A minibinder against bacterial uridine kinase

Target, a bacterial uridine kinase: MDGAANTILSRISALNCGQKPVILAIDGRCASGKTTLAAKIQEKTRCGVIHMDDFFLRPEQRTKERLAQAGGNIDWERIKKEALEPIRANSAALYRPYDCHTQSFKEQIKIEPGPLIVFEGSYSCHPELFDLYDYHIFLSVEPEEQLRRILLRNGPQSAALFRERWIPMEENYFNSLQIAERCELCFEFTFKARL

Starting design, an 84-residue minibinder: MRELTERELAILRSLYEFIEKHPELIREEAFEKYLEAAREAGMSEEAREAAEELWKRYGKLVAEMLQAGYTAEEAVEFLRRANQ

Computed backbone of the complex, before any changes:
Amino acid sequence: MDGAANTILSRISALNCGQKPVILAIDGRCASGKTTLAAKIQEKTRCGVIHMDDFFLRPEQRTKERLAQAGGNIDWERIKKEALEPIRANSAALYRPYDCHTQSFKEQIKIEPGPLIVFEGSYSCHPELFDLYDYHIFLSVEPEEQLRRILLRNGPQSAALFRERWIPMEENYFNSLQIAERCELCFEFTFKARL
Amino acid sequence: MRELTERELAILRSLYEFIEKHPELIREEAFEKYLEAAREAGMSEEAREAAEELWKRYGKLVAEMLQAGYTAEEAVEFLRRANQ
Repeated sequence: MDGAANTILSRISALNCGQKPVILAIDGRCASGKTTLAAKIQEKTRCGVIHMDDFFLRPEQRTKERLAQAGGNIDWERIKKEALEPIRANSAALYRPYDCHTQSFKEQIKIEPGPLIVFEGSYSCHPELFDLYDYHIFLSVEPEEQLRRILLRNGPQSAALFRERWIPMEENYFNSLQIAERCELCFEFTFKARL
Repeated sequence: MRELTERELAILRSLYEFIEKHPELIREEAFEKYLEAAREAGMSEEAREAAEELWKRYGKLVAEMLQAGYTAEEAVEFLRRANQ
């Protein structure tokens, strides 16, 4: 994973115009290592990171029609207005993460603009957001390994929920909108064999 | 993995339906309001104790299913399958 972070940073440095912030999107399959990659980049650059998991739909947005839309499962409207547009305008992102387990907003957080800002999570490259980023990364994982990682991370009942609902929603988004094909770089990380 | 009884599934269904109808409540507050409503509707002490144990074990999964857009029918069928 360090090699991927170094490759990304090399490509981003080629985009740097000195005074313009670089905004990087890391999209990809759940359990592909997106959060870990973003953390590695942050460790090397001290960039701000905005997580798509903070922007789940509120109950009033969770209509059957919205959830059926390719990419509809994320509050891209809040991401755009509260984070992405402010950062592009060299202003701080000010937003309250949404906690889907309590169905409530958390305390407001502030992400200052800077030379690099990372948006990470499935749905980052939603069509309404895509052109607002400067560079786009896609992380993938083989289906069986994806489920294995989810099982270990979240347990068997959540893994069944991912298989039945979350993964199909993601695949519809990736396939309907050709997300991986639109990204400048794609990675797939393999973990070592387990006992 | 212990199978859920039809009684337990019925309790989980009624809990899911209640929370679905009250999306403005936080998870813990929703469960408390559910218990108040169920008591007023004649819930036995036995059923209350069962509901508390089921909430402890399944409350997070209920919230996840709500987030994923499951209907009450879909959620009950999921729970029936996931415990077989």

The site had a helical side and a loop side. On the first, the target presented the hydrophobic L161 and W166 among the polar Q157 and S158 and the charged E164 and R165. On the second, it offered F56, L57 and R62, along with the stretch from C100 to S104. The binder laid its third helix across this surface, with its fourth helix against the helical side and the start of its second against target T102.

All structures and effects on binding described here were computed rather than measured, and are at best plausible estimates. Each step was made on the best design so far and compared with it, and substitutions were carried forward only where stated.

Step 1. R to N at position 27, together with A to L at position 68, was predicted to be helpful. Binder N27 kept the backbone pairing with target T102 and added hydrogen bonds to Q103 and the backbone of H101. Leucine, like alanine, lay against target R165 and W166, but it also reached L161. Either substitution could have supplied the gain, and both were carried forward.

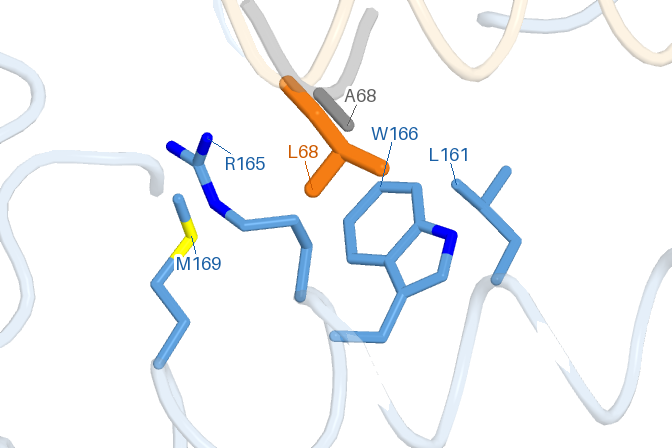
A to L at position 68, with the old side chain in gray, the new one in orange and target L161, R165, W166 and M169 in blue. The close-ups each come from a single predicted structure, whose polar contacts are dashed; the text follows the consensus of the predictions, so the two can differ.

Step 2. With I to Y at position 19, the design was predicted to bind far worse. The isoleucine, in the first helix, had only grazed target Q103, and tyrosine found no lasting contact. Binder N27 meanwhile lost its hydrogen bonds to the backbone of target H101 and T102, suggesting that the larger ring disturbed the neighboring part of the binder.

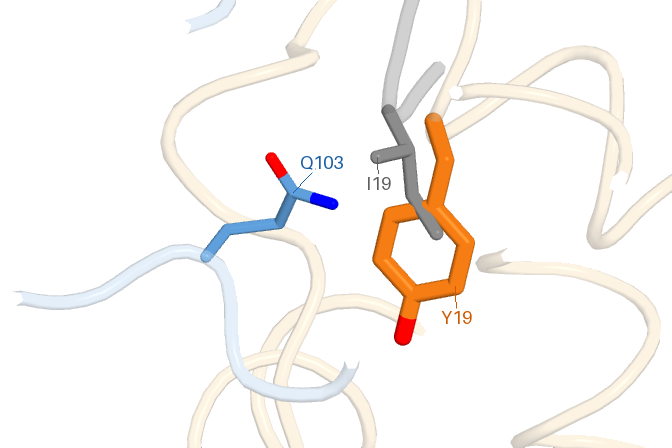
I to Y at position 19, with target Q103.

Step 3. R to A at position 81 scored far below the best design so far. From the fourth helix, the arginine had formed a salt bridge with target E164, which alanine cannot do. The variant could not be placed reliably on the target, so the loss of that charge pair was a likely cause but not a demonstrated one.

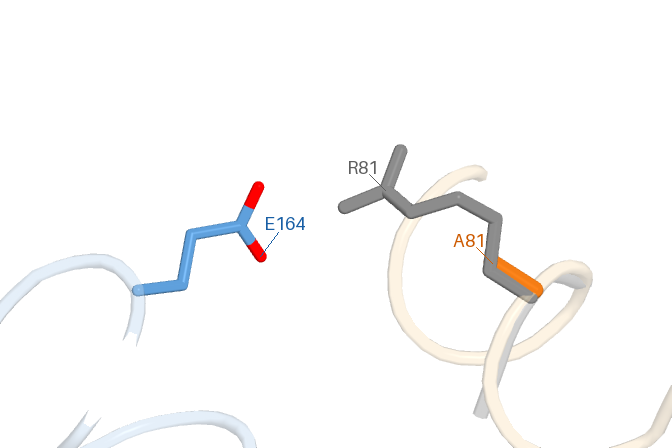
R to A at position 81, with target E164 and the variant overlaid on the earlier design's pose.

Step 4. L to F at position 68 was predicted to be very harmful. The ring still met target L161, R165 and W166, but the backbone hydrogen bond from this position to R165 disappeared, as did the bond between binder E64 and target W166. A bulky, rigid side chain may have kept the third helix from seating properly.

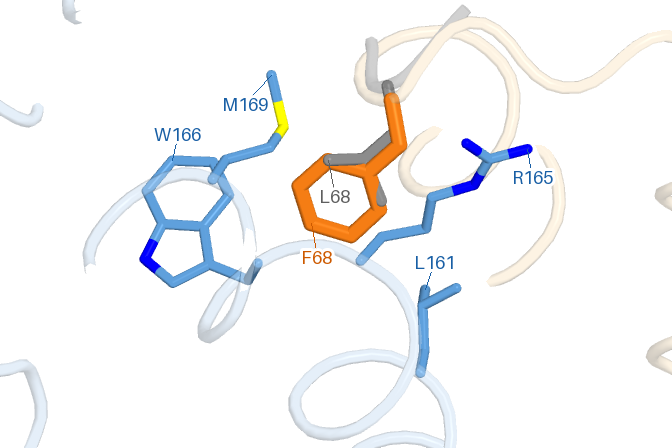
L to F at position 68, with target L161, R165, W166 and M169.

Step 5. I to S at position 26 scored above the best design so far and was retained. The isoleucine, in a binder loop, had rested on target S104, whereas serine only brushed T102, Q103 and S104. Target Q103 left binder N27 and formed a hydrogen bond with the backbone of binder L25. A small polar residue probably let the binder settle more comfortably against this polar loop.

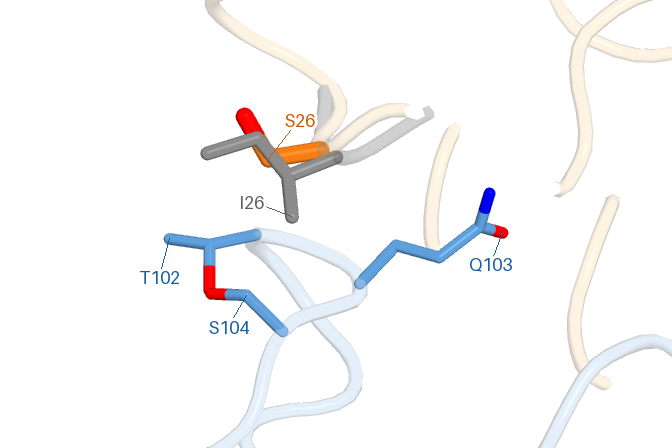
I to S at position 26, with target T102, Q103 and S104.

Step 6. Much worse binding was predicted for L to Q at position 61. Leucine had reached from the third helix to target Q157 and L161, while glutamine kept only Q157, and binder E64 lost touch with target W166. The likely cost was the hydrophobic contact between the leucines, for which an amide is a poor replacement.

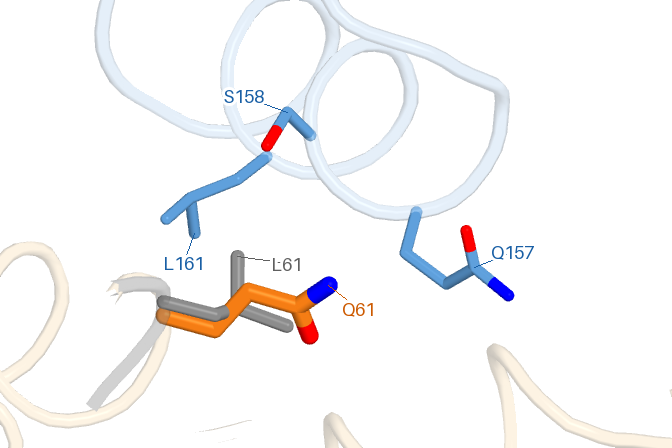
L to Q at position 61, with target Q157, S158 and L161.

Step 7. M to E at position 65 and N to D at position 83 were jointly predicted to be harmful. Binder E65 stayed on target L161 and gained a salt bridge with R165, and binder D83 preserved the hydrogen bond to target Q157. However, binder L68 lost its contact with target L161 and its backbone bond to R165. A charge beside the hydrophobic patch may have cost more than the salt bridge returned, although neither substitution was tried alone.

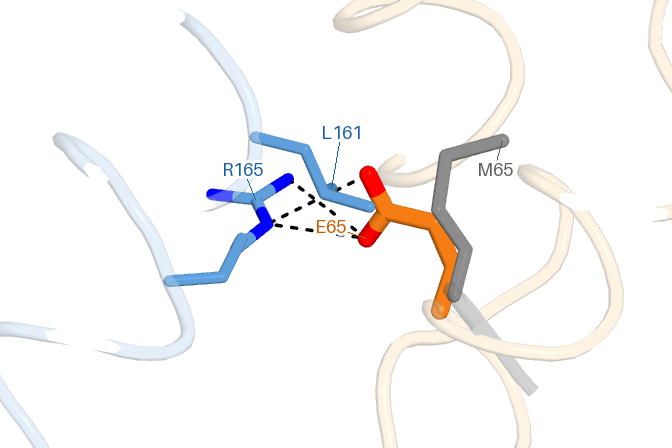
M to E at position 65, with target L161 and R165.

Step 8. A to L at position 82 was predicted to be harmless but brought no gain. Alanine, in the fourth helix, had scarcely reached target Q157, and leucine made fuller contact with it. Nonpolar bulk against this polar side chain seemed to be worth little, and alanine stayed.

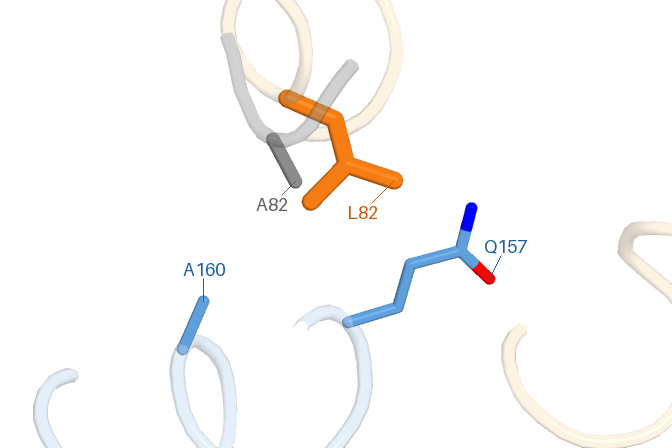
A to L at position 82, with target Q157 and A160.

Step 9. The design with E to V at position 64 scored far below the best design so far. Glutamate had spanned the site, hydrogen bonding to target H101 and W166 while lying against L161. Valine kept nonpolar contact with target L161 and W166 but made neither bond, and binder Q67 lost its bonds to target L57 and R62. The position appeared to need both reach and a hydrogen bond acceptor.

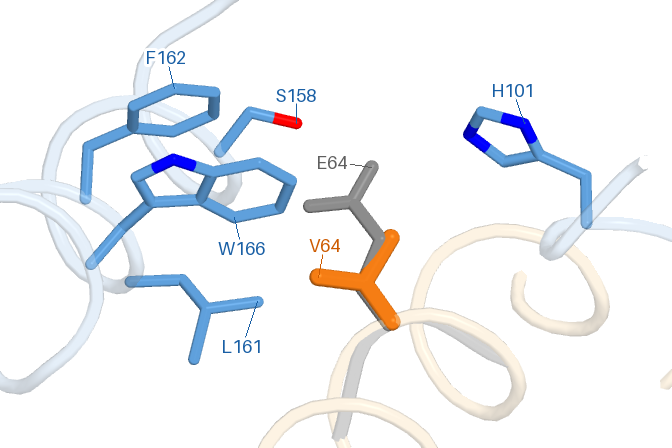
E to V at position 64, with target H101, S158, L161, F162 and W166.

Step 10. L to M at position 66 was predicted to be helpful and was carried forward. Both side chains, on the third helix, made only glancing contact with target R62, and the contacts did not explain the improvement.

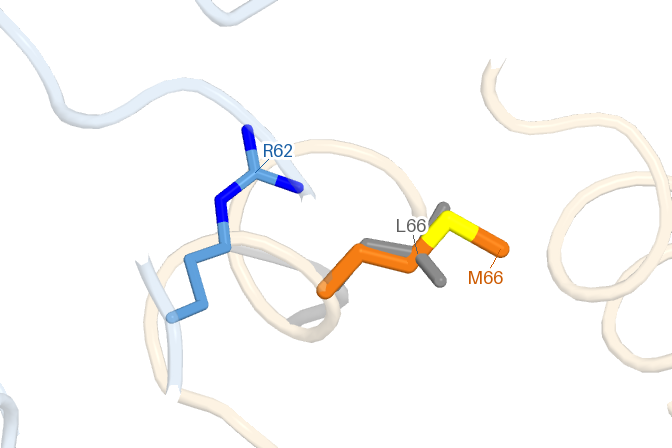
L to M at position 66, with target R62.

Step 11. Y to L at position 70 scored about level with the best design so far. From the loop after the third helix, tyrosine had leaned on target L161 and R165 and hydrogen bonded to E164. Leucine kept only the contact with R165, which implied that the others were dispensable. The substitution was not adopted.

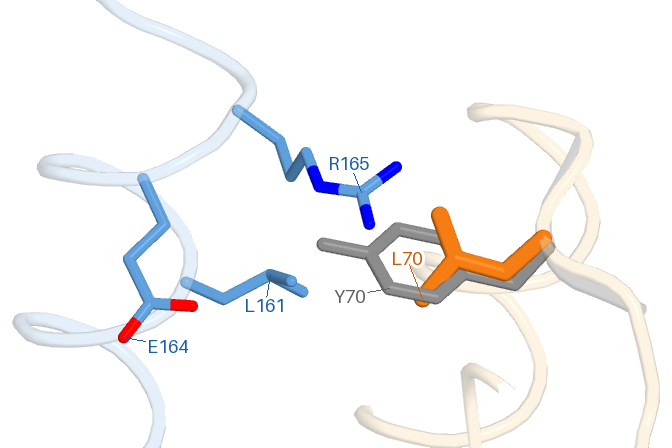
Y to L at position 70, with target L161, E164 and R165.

Step 12. L to G at position 68 left predicted binding about the same. Glycine gave up the packing against target L161, R165, W166 and M169 but preserved the backbone hydrogen bond to R165, and binder E64 switched its bond from target W166 to S158. Read beside step 4, this suggested that a close backbone approach mattered more here than filling space. Leucine remained in the design.

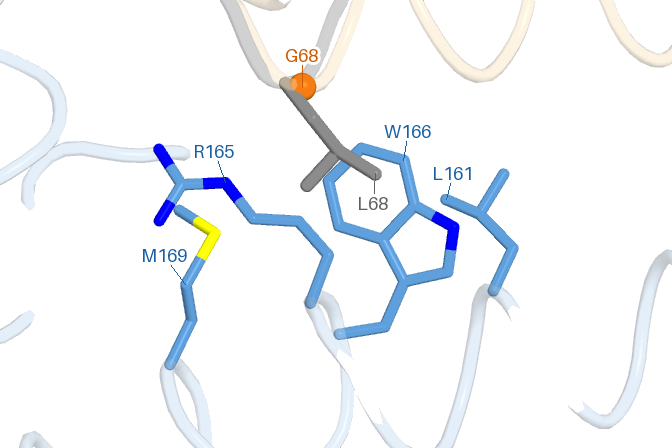
L to G at position 68, with target L161, R165, W166 and M169.

Step 13. Q to W at position 67 was predicted to be very harmful. Glutamine had sat against target F56 and W166, hydrogen bonding to R62 and the backbone of L57. Tryptophan kept these partners and also touched target N73 and C100, but binder P23 came away from target P59. The large ring may have shifted the binder, though the contacts hardly accounted for so large a loss.

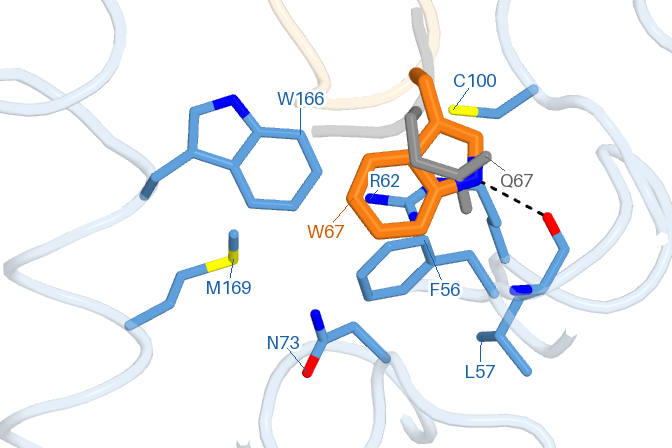
Q to W at position 67, with target F56, L57, R62, N73, C100 and W166.

Step 14. With A to G at position 63, M to Q at position 66 and Y to D at position 70, the design was predicted to bind better. Position 63 exchanged its contact with target H101 for a backbone hydrogen bond to Q103. Binder Q66 lay against target Q103 and bonded through its backbone to R62, while binder Q67 also gained a bond to target Q103. Binder D70 replaced the tyrosine's contacts with a salt bridge to target R165. Closer engagement of the loop and the new charge pair were both plausible causes, and all three substitutions were kept.

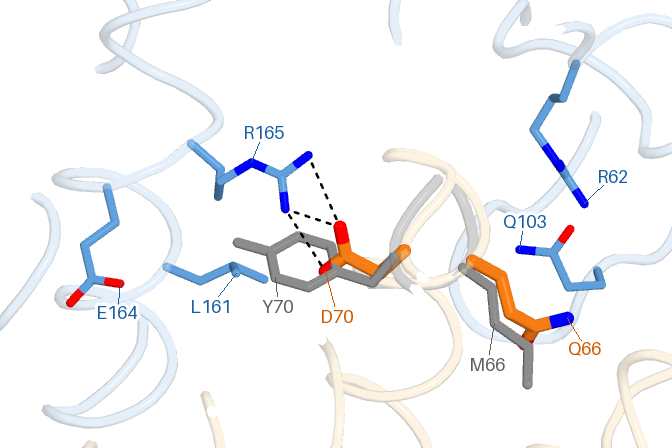
Y to D at position 70 and M to Q at position 66, with target R62, Q103, L161, E164 and R165.

Step 15. The combination of E to L at position 64, L to F at position 68 and D to S at position 70 scored below the best design so far. Binder L64 touched target H101 and L161 without the glutamate's hydrogen bonds, and binder S70 reduced the salt bridge with target R165 to a hydrogen bond. Binder F68 kept its backbone bond to R165 this time, but binder Q67 lost contact with target F56 and W166. Weaker polar pairing and added bulk could each have contributed.

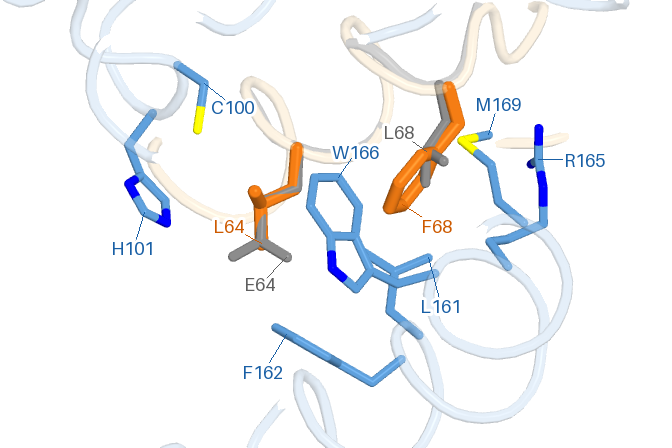
L to F at position 68 and E to L at position 64, with target H101, L161, R165 and W166.

Step 16. E to R at position 64, D to E at position 70 and F to Q at position 78 gave a design predicted to bind far worse. Binder R64 still bonded to target H101 but left L161 and W166 for F162, and binder E70 maintained the salt bridge with target R165. Where binder F78 had covered target A160, L161 and E164, glutamine touched L161 and hydrogen bonded to E164. The charge reversal and the lost aromatic surface seemed the likelier causes, but neither was isolated.

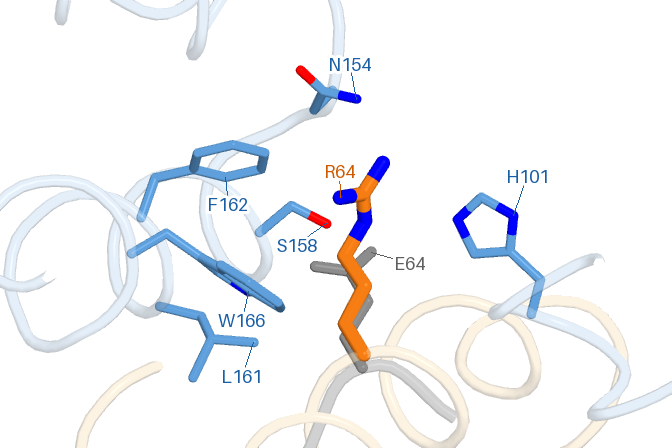
E to R at position 64, with target H101, S158, L161, F162 and W166.

Step 17. K to T at position 60, M to R at position 65 and L to I at position 68 were together predicted to be very harmful. The lysine had rested on target H101, the methionine on L161, and the leucine on the patch around W166. No dependable arrangement of the complex emerged, so the new contacts were unknown. The beta-branched threonine and isoleucine might have weakened the third helix, or the arginine might have been repelled by target R165.

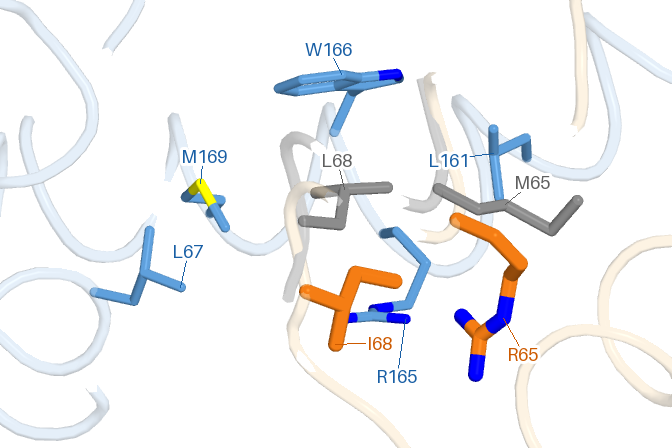
L to I at position 68 and M to R at position 65, overlaid on the earlier design's pose, with target L161, R165, W166 and M169.

Step 18. N to Q at position 27 scored below the best design so far. The longer amide kept the backbone pairing with target T102 and gained a bond to the backbone of H101, but no longer lay against Q103. Binder G63, Q66 and Q67 also lost contacts with target Q103, so one extra methylene apparently unsettled the network around that residue.

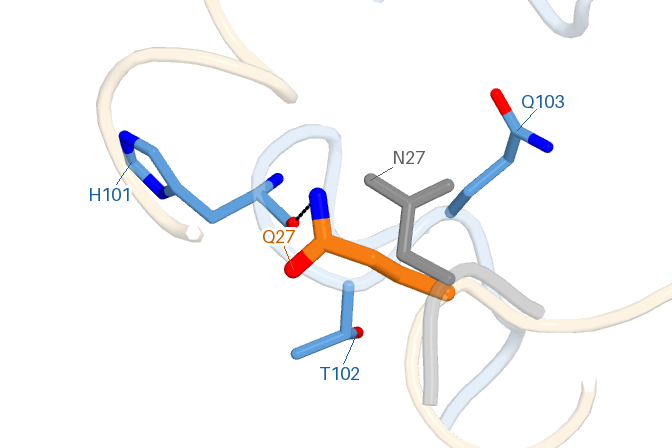
N to Q at position 27, with target H101, T102 and Q103.

The best design overall came from step 14. It was predicted to bind far better than the starting design, with a confidently modelled interface, and differed from it by S26, N27, G63, Q66, L68 and D70.

Final design: MRELTERELAILRSLYEFIEKHPELSNEEAFEKYLEAAREAGMSEEAREAAEELWKRYGKLVGEMQQLGDTAEEAVEFLRRANQ

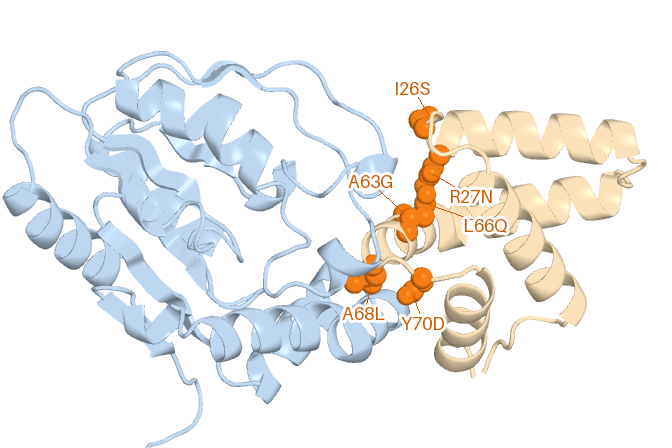
The whole final complex, with the target in pale blue, the binder in pale orange and the side chains that differ from the start as orange spheres.

The predictions favored a binder that covered target L161 with nonpolar side chains and matched the polar groups around it. Binder L61, M65 and F78 supplied that cover, with the clearest evidence for leucine at position 61. In the middle of the third helix, glutamate was favored at position 64, where it linked target H101 to the helical side, and glutamine at position 67, where it reached the backbone of target L57. The target's charged pair was met by opposite charges, binder R81 for target E164 and binder D70 for target R165, although only the arginine was tested alone. Along the target loop from H101 to S104, the preference was for compact polar residues, serine at binder position 26 and asparagine at 27, with binder G63 and Q66 joining the contacts around target Q103.

The predictions disfavored large aromatic rings at binder positions 19, 67 and 68, a polar residue at 61, and removal of the charged side chains at 64 and 81. Extra contact was not a benefit in itself: leucine at position 82 added nothing, and position 68 did about as well with glycine as with leucine, both of which kept the backbone hydrogen bond to target R165.